# Reading a nanobody interface one substitution at a time

The target, an insect (Neoptera) DRBM domain-containing protein, or one domain of it: MLQSAVLKVQTFNYVQFLQEIASEQQFEVTYVDIEEKTITGKCQCLVQLSTLPVAVCHGQGGTSKEAQTEAALHALEYLKIMTRK

The starting binder, a nanobody (VHH) of 124 residues: QVQLQESGGGLVQAGGSLRLSCAASGRTSSNIFMGWFRQAPGKEREFVATVSRGGSATVYADFVKGRFTLSRDNAKNMVYLQMNSLKPEDTAVYYCGATSDILGFRTPEEYDYWGQGTQVTVSS

Predicted complex (target, then binder):
């Protein structure tokens, strides 16, 4: 079987999934990379959701892409709490 | 209320293929994930695969190893599991599940609705 199929089983794309939710619930998603590294040298990213109220979530990682992905994950965790029935 | 009905199970020899279908009806617009779990006799229901409404989040259990492909047709309210290279250890009742949980999709407790199940039996 294909290596890419196995990789999708291990992880999914949180950035893409956040955009799917945003499109369905009609809010905007904006990422801002932070130039400064964390105290441990990691890249940082913020994500802003144009929800009511506005939400801002932080992510970090070894690369800018990883930081963006963690920010997206944290935004999804926030949305789960806010939409929990 | 959402109602789920599985179909496509049956008896197949090892190495064979089956395609499972799940038809959803009712208030399906709130189902963020729809997916498949399976339960062998004497075991707990285990995660197989799930997919988000837009398809951008598709997750398979590690044991699948590329053998199964999940797809979702929102226009028909259908979810399909194409199962290839079947092994005797894939023998189980397969259940379709649906959840409105944004990130809770890997455990049975996170799913709000279930079908009645369809039997898959893989002989050696």
């Amino acid at each position: 079987m294909l290596q890419s199929a196995v990789l999708k089983v291990q992880t999914f794309n949180y950035v893409q999934f956040l955009q799917e939710i945003a499109s369905e619930q009609q809010f905007e998603v904006t990422y801002v990379d932070i130039e400064e590294k964390t105290i441990t040298g990691k890249c940082q990213c913020l994500v802003q959701l144009s929800t009511l109220p506005v939400a801002v979530c932080h992510g970090q990682g070894g690369t800018s892409k990883e930081a963006q992905t963690e920010a997206a994950l944290h935004a999804l965790e926030y949305l789960k709490i806010m939409t929990r029935k | 209320q959402v109602q789920l009905q599985e179909s496509g199970g049956g008896l197949v020899q090892a190495g064979g293929s089956l395609r499972l279908s799940c038809a959803a009806s009712g208030r399906t617009s709130s189902n963020i994930f729809m997916g498949w779990f399976r339960q062998a006799p004497g075991k707990e229901r285990e995660f197989v695969a799930t997919v988000s409404r837009g398809g951008s989040a598709t997750v398979y259990a590690d044991f699948v190893k590329g053998r199964f492909t999940l797809s979702r047709d929102n226009a028909k309210n259908m979810v399909y599991l194409q199962m290839n290279s079947l092994k005797p250890e894939d023998t189980a009742v397969y259940y379709c599940g649906a959840t409105s949980d944004i990130l809770g999709f890997r455990t049975p407790e996170e799913y709000d609705y279930w079908g009645q199940g369809t039997q898959v039996t893989v002989s050696s």

The site spanned helical target residues, including Q16, F17, E20, E24, L73, L76, E77, L79 and K80, and loop residues such as F12. The binder's CDR1 and CDR2 met the region around F17, while CDR3 reached the stretch from L73 to R84. Numbering runs sequentially along each chain and follows no antibody scheme.

All structures and binding effects here were computed, not measured in a laboratory. Each mutant was built from, and compared with, the best design up to that point, called the working design.

## S to L at position 52

The binder's S52, in CDR2, lay against target F17 and hydrogen-bonded to E20. This substitution was predicted to weaken the interaction greatly. The mutant could not be placed reliably on the target. Leucine has no hydroxyl to offer E20, and its bulk probably crowded the space.

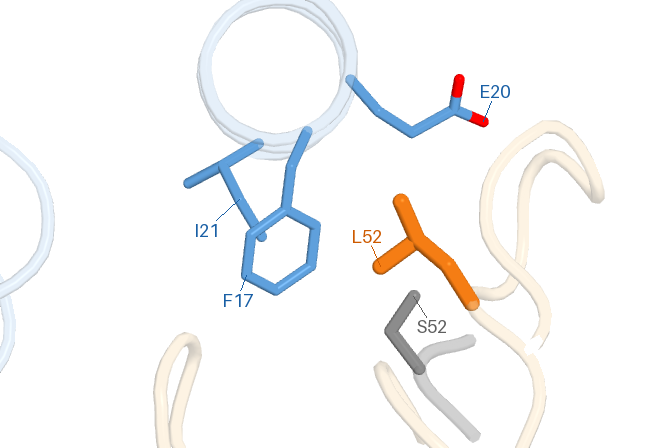
S to L at position 52 beside target F17, E20 and I21, with the old side chain gray, the new one orange and target residues blue. Dashes in these pictures mark polar contacts in a single prediction; the text goes by what most predictions agree on, which may be fewer bonds.

## L to N at position 103

In CDR3, L103 touched target L73, L76 and E77. Asparagine here lowered predicted affinity sharply. No dependable bound arrangement emerged, plausibly because a polar amide is a poor partner for the target's leucines.

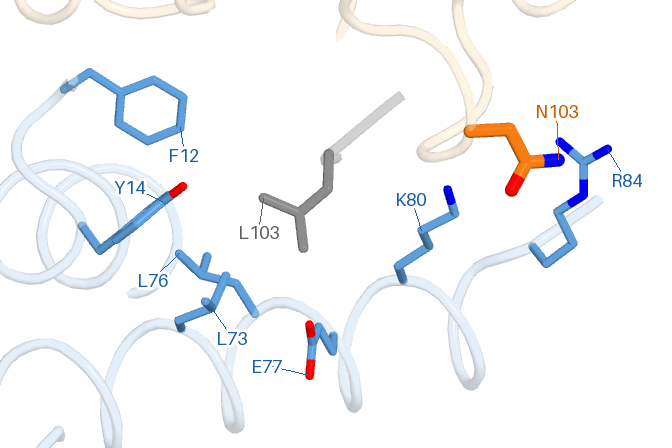
L to N at position 103, overlaid on the working design's pose, with target L73, L76 and E77.

## G to S at position 54

The backbone of G54, in CDR2, hydrogen-bonded to target E20. Once serine was in place, the binder was expected to grip far more loosely than the working design. Its position on the target became uncertain. Glycine allows backbone angles that other residues resist, and this turn may have needed them.

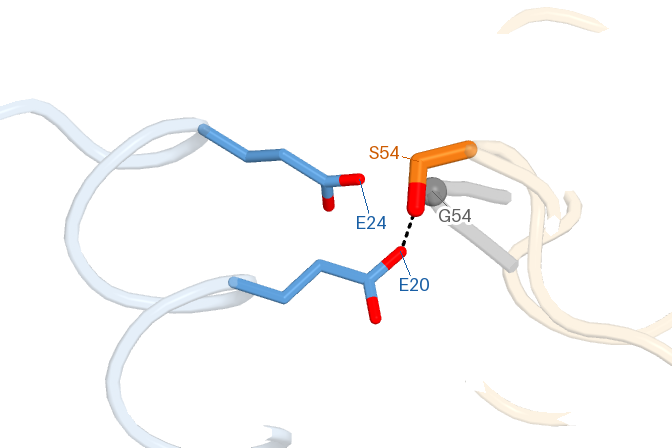
G to S at position 54, near target E20 and E24.

## G to F at position 54

Phenylalanine replaced the same glycine, whose backbone bonded to target E20. The computed call was that binding went down. Again the docking was unreliable. Since little serine had fared even worse, backbone shape seemed a likelier cause than bulk.

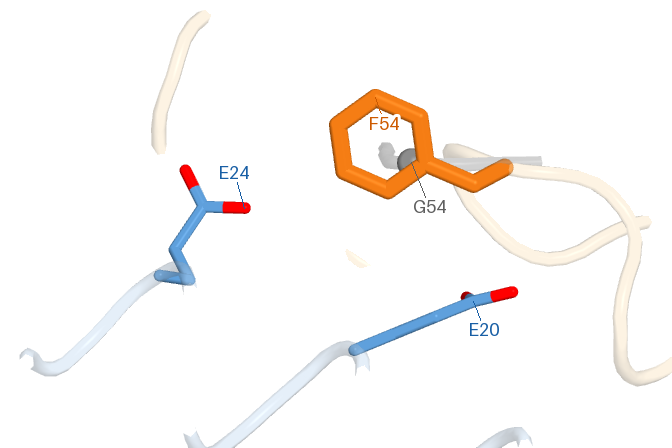
G to F at position 54, near target E20 and E24.

## S to Y at position 56

S56, in CDR2, rested against target Q16 and E20, bonding to E20 through both backbone and hydroxyl. The tyrosine mutant performed worse than the working design in the prediction. It had no trustworthy placement, perhaps because the ring was too large to sit so close to the helix.

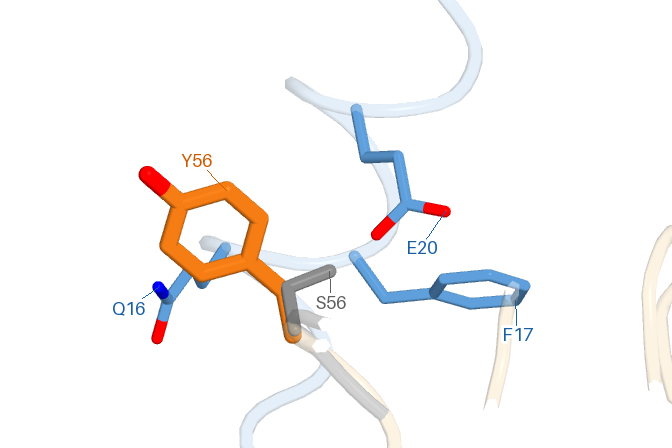
S to Y at position 56, overlaid on the working design's pose, with target Q16, F17 and E20.

## D to S at position 101

D101, in CDR3, formed salt bridges with target K80 and R84. The serine mutant was modelled as binding less strongly than the working design. S101 made no lasting contact, although the binder's I32 newly reached target I21. Losing the negative charge beside these basic residues was the likely cost.

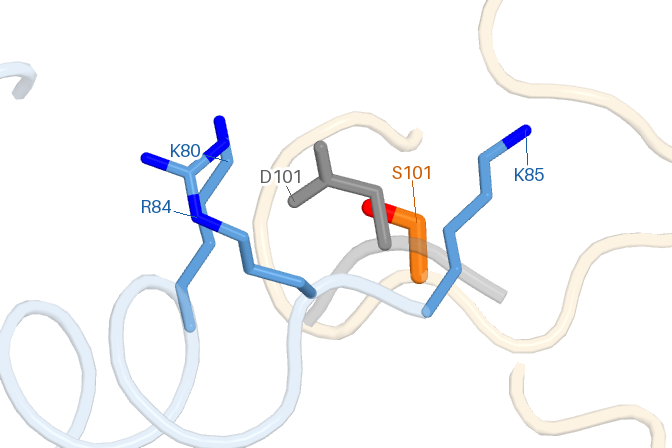
D to S at position 101, near target K80, R84 and K85.

## V to A at position 59

V59, in CDR2, touched target F12. Alanine was predicted to strengthen the interaction, and this mutant became the working design. A59 still touched F12, so the contacts did not explain the gain. A smaller side chain may have let that loop settle more comfortably.

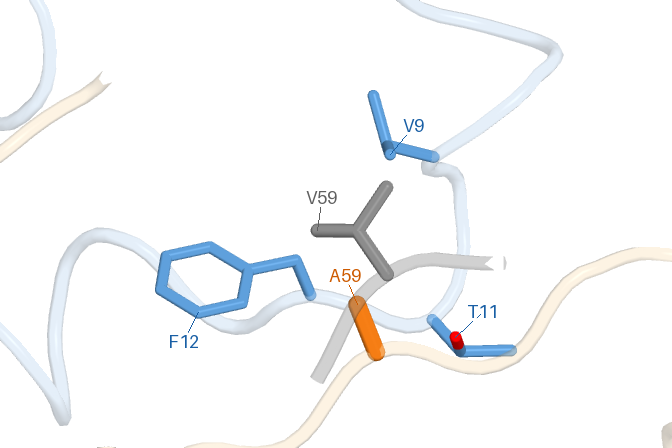
V to A at position 59, near target V9, T11 and F12.

## A to G at position 57

A57, in CDR2, lay against target F12 and F17. Glycine here raised predicted affinity, and it was carried forward alongside A59. G57 only grazed F12, F17 and E20. Nearby, the binder's G55 gained a backbone hydrogen bond to E20, while S56 settled against E20 but lost its side-chain bond to it. Removing the methyl group probably let the loop refit around that glutamate.

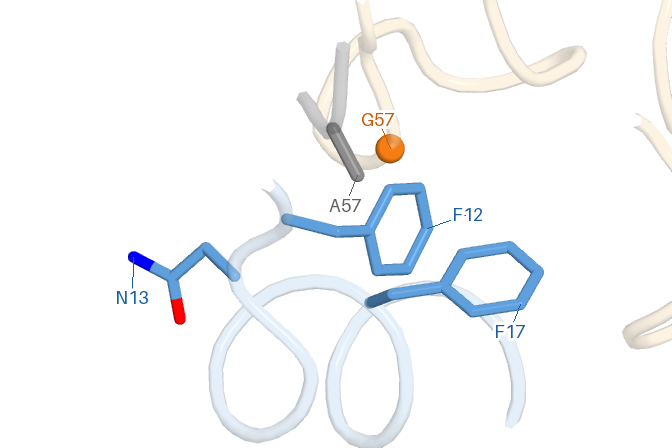
A to G at position 57, near target F12, N13 and F17.

## L to M at position 103

In the new working design, L103 touched target K80 as well as L73, L76 and E77. With methionine, the binder was expected to hold on more loosely. M103 kept L76 and K80 and reached Y14, but left L73 and E77, and the binder's I102 lost L76. Hydrophobicity alone was apparently not enough without leucine's branched shape.

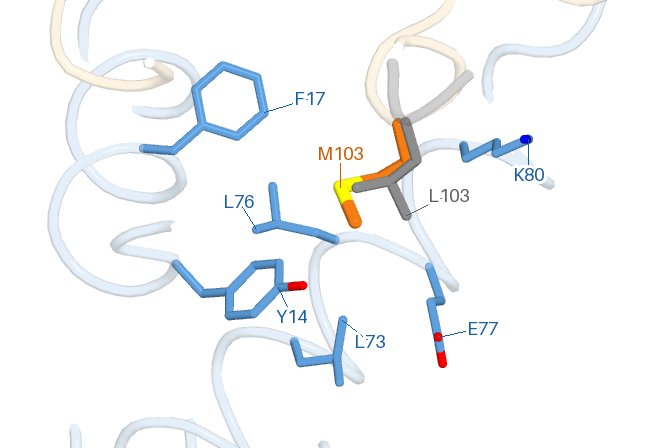
L to M at position 103, among target Y14, L73, L76, E77 and K80.

## S to Y at position 52

Tyrosine replaced the serine that met target F17 and bonded to E20. The computed call was a steep fall in binding. No convincing complex formed in the model. Tyrosine has a hydroxyl but carries it much farther out, so this result and the leucine one together suggested a shortage of room.

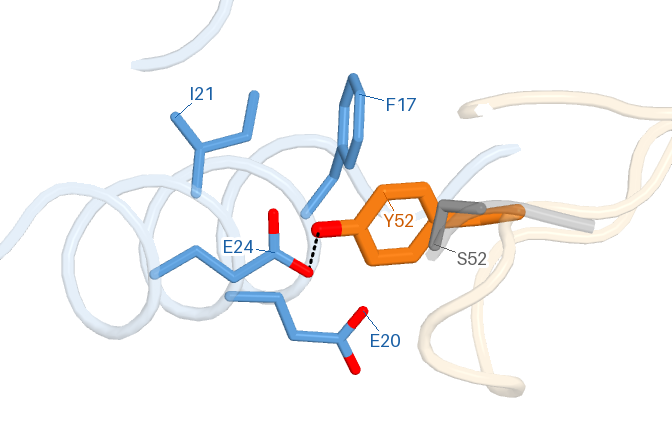
S to Y at position 52, near target F17, E20, I21 and E24.

## S to T at position 56

S56 now lay against target Q16 and E20, with a backbone bond to E20. The threonine mutant was predicted to perform about on par with the working design, and was not adopted. T56 kept the Q16 contact and the backbone bond, and added hydrogen bonds to E20 and to the backbone of Q16. A small hydroxyl residue seemed to fit where tyrosine had not, but extra bonds brought no clear gain.

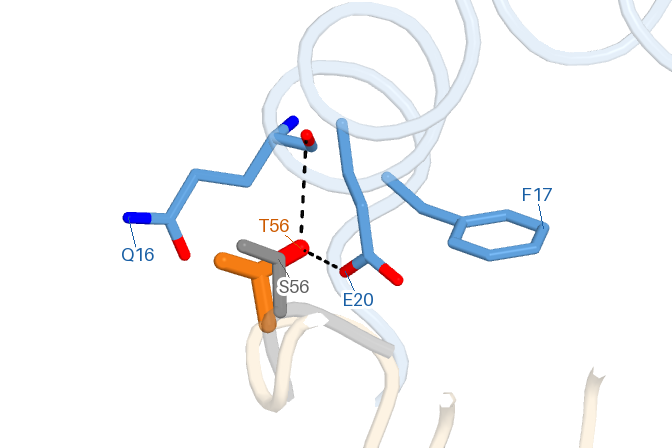
S to T at position 56, near target Q16, F17 and E20.

## F to M at position 33

F33, in CDR1, contacted target F12 and F17. The methionine mutant was modelled as binding far less strongly than the working design. M33 retained only F17, and the binder's I32 lost F17, although S56 regained its side-chain bond to E20. A flexible chain probably could not replace a flat ring spanning both aromatic residues.

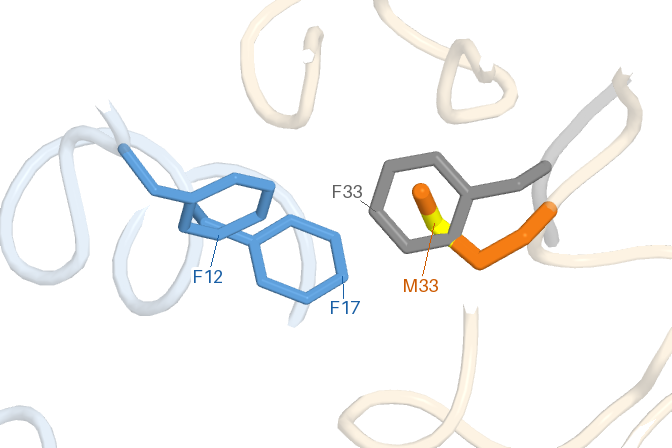
F to M at position 33, near target F12 and F17.

## L to D at position 103

Aspartate replaced the leucine that touched target L73, L76, E77 and K80. This was predicted to weaken the interaction severely. D103 made a salt bridge with K80, but lost the leucine contacts and sat near the like-charged E77. Repulsion and lost hydrophobic packing likely outweighed the new ion pair.

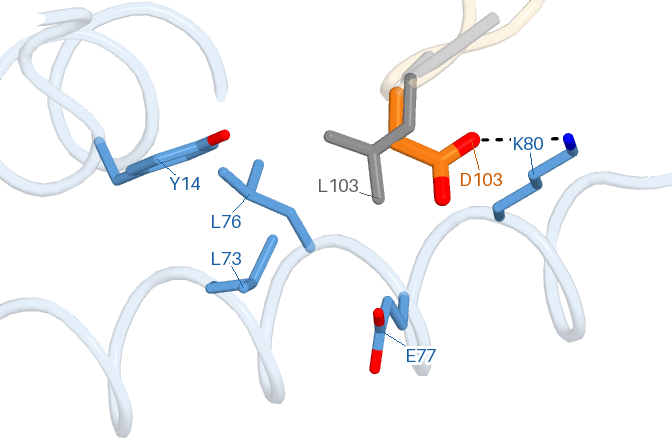
L to D at position 103, among target L73, L76, E77 and K80.

## I to G at position 102

I102, in CDR3, nestled among target F17, L76, L79 and K80. Glycine here cut predicted affinity drastically. The binding mode could no longer be defined with confidence. Deleting this side chain presumably emptied a hydrophobic pocket and loosened the loop.

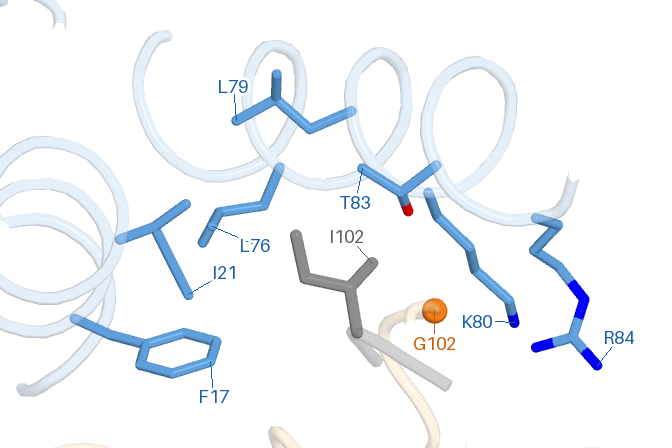
I to G at position 102, among target F17, L76, L79 and K80.

## L to F at position 103

Phenylalanine took the place of L103 against target L73, L76, E77 and K80. The binder was then expected to grip far more loosely. F103 kept all those partners. Elsewhere, binder S56 regained its side-chain bond to E20 and R106 reached target V9, while I32 lost F17. These changes did not readily explain so large a drop, though the rigid ring may have shifted the binder's seating.

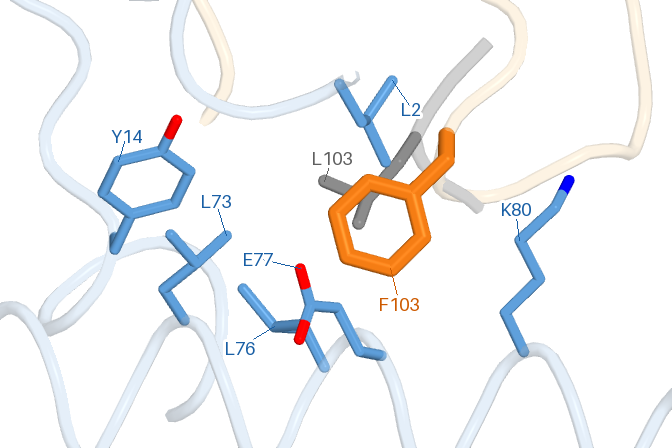
L to F at position 103, among target L73, L76, E77 and K80.

## D to W at position 101

By this point, D101 held a salt bridge with target K80 alone. For tryptophan, the computed call was that binding went far down. W101 lay along K80 and R84 without pairing charges, and the binder's I102 lost L76. Like serine, it removed the charge, and its bulk may also have displaced its neighbor.

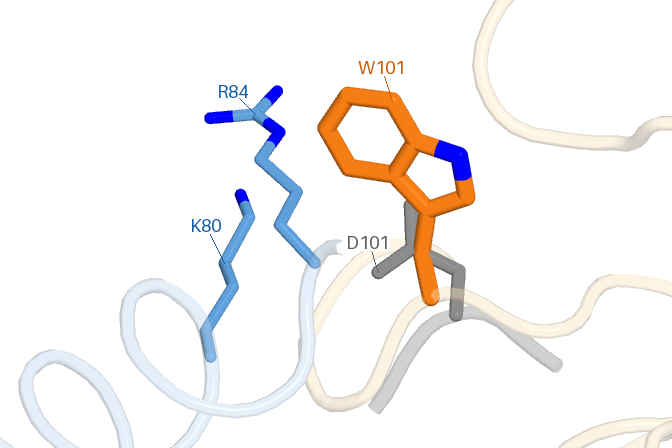
D to W at position 101, near target K80 and R84.

## R to M at position 106

R106, in CDR3, only brushed target F12 and Y14. The methionine mutant performed about as well as the working design in the prediction, and was not kept. M106 made no persistent contact, suggesting that this position contributed little.

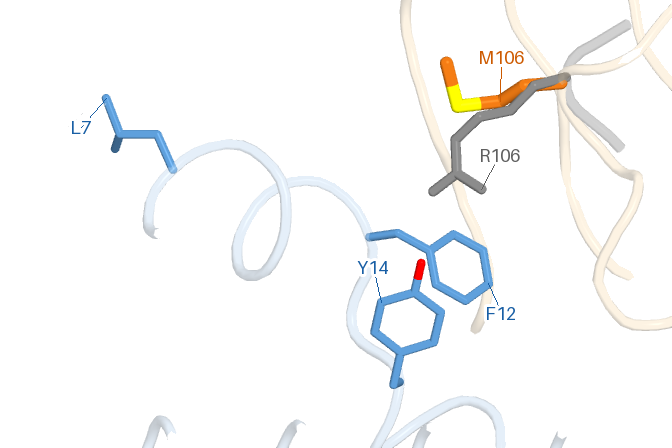
R to M at position 106, near target L7, F12 and Y14.

## The final design and what the target wants

The best design overall combined V to A at position 59 with A to G at position 57: QVQLQESGGGLVQAGGSLRLSCAASGRTSSNIFMGWFRQAPGKEREFVATVSRGGSGTAYADFVKGRFTLSRDNAKNMVYLQMNSLKPEDTAVYYCGATSDILGFRTPEEYDYWGQGTQVTVSS

It was predicted to bind far better than the starting design, with moderate confidence in the modelled interface.

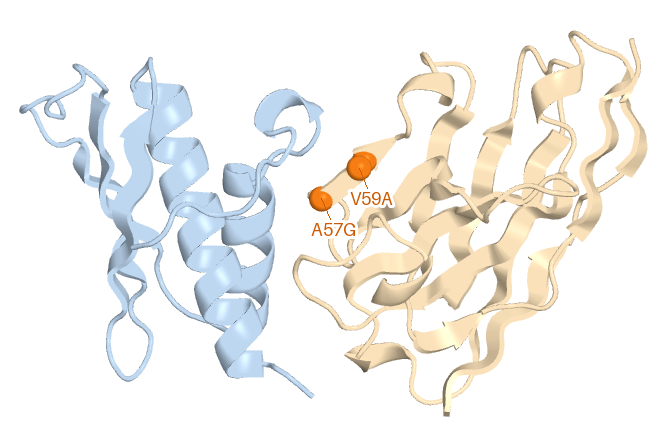
The whole final complex, with the target pale blue, the binder pale orange and the side chains that differ from the start as orange spheres.

The predictions favored a closely fitted hydrophobic core. The binder's F33 spanned target F12 and F17, I102 sat among F17, L76, L79 and K80, and L103 covered L73, L76, E77 and K80. Position 103 was exacting, since polar, acidic, flexible and aromatic replacements all fared worse than leucine. I32 and F105 added contacts to F17 and F12, but were never varied.

Around target E20, the predictions favored a compact CDR2 able to offer hydrogen bonds, with serine at 52, glycine at 54, and serine or threonine at 56. Smaller residues helped at 57 and 59. Complementary charges flanked the core, with binder D101 paired to target K80 and the untested R53 to target E24, while position 106 tolerated methionine.

The changes to avoid, by these predictions, were bulk at 52 or 56, a side chain at 54, loss of the ring at 33 or the side chain at 102, removal of the charge at 101, and an acid at 103 beside target E77.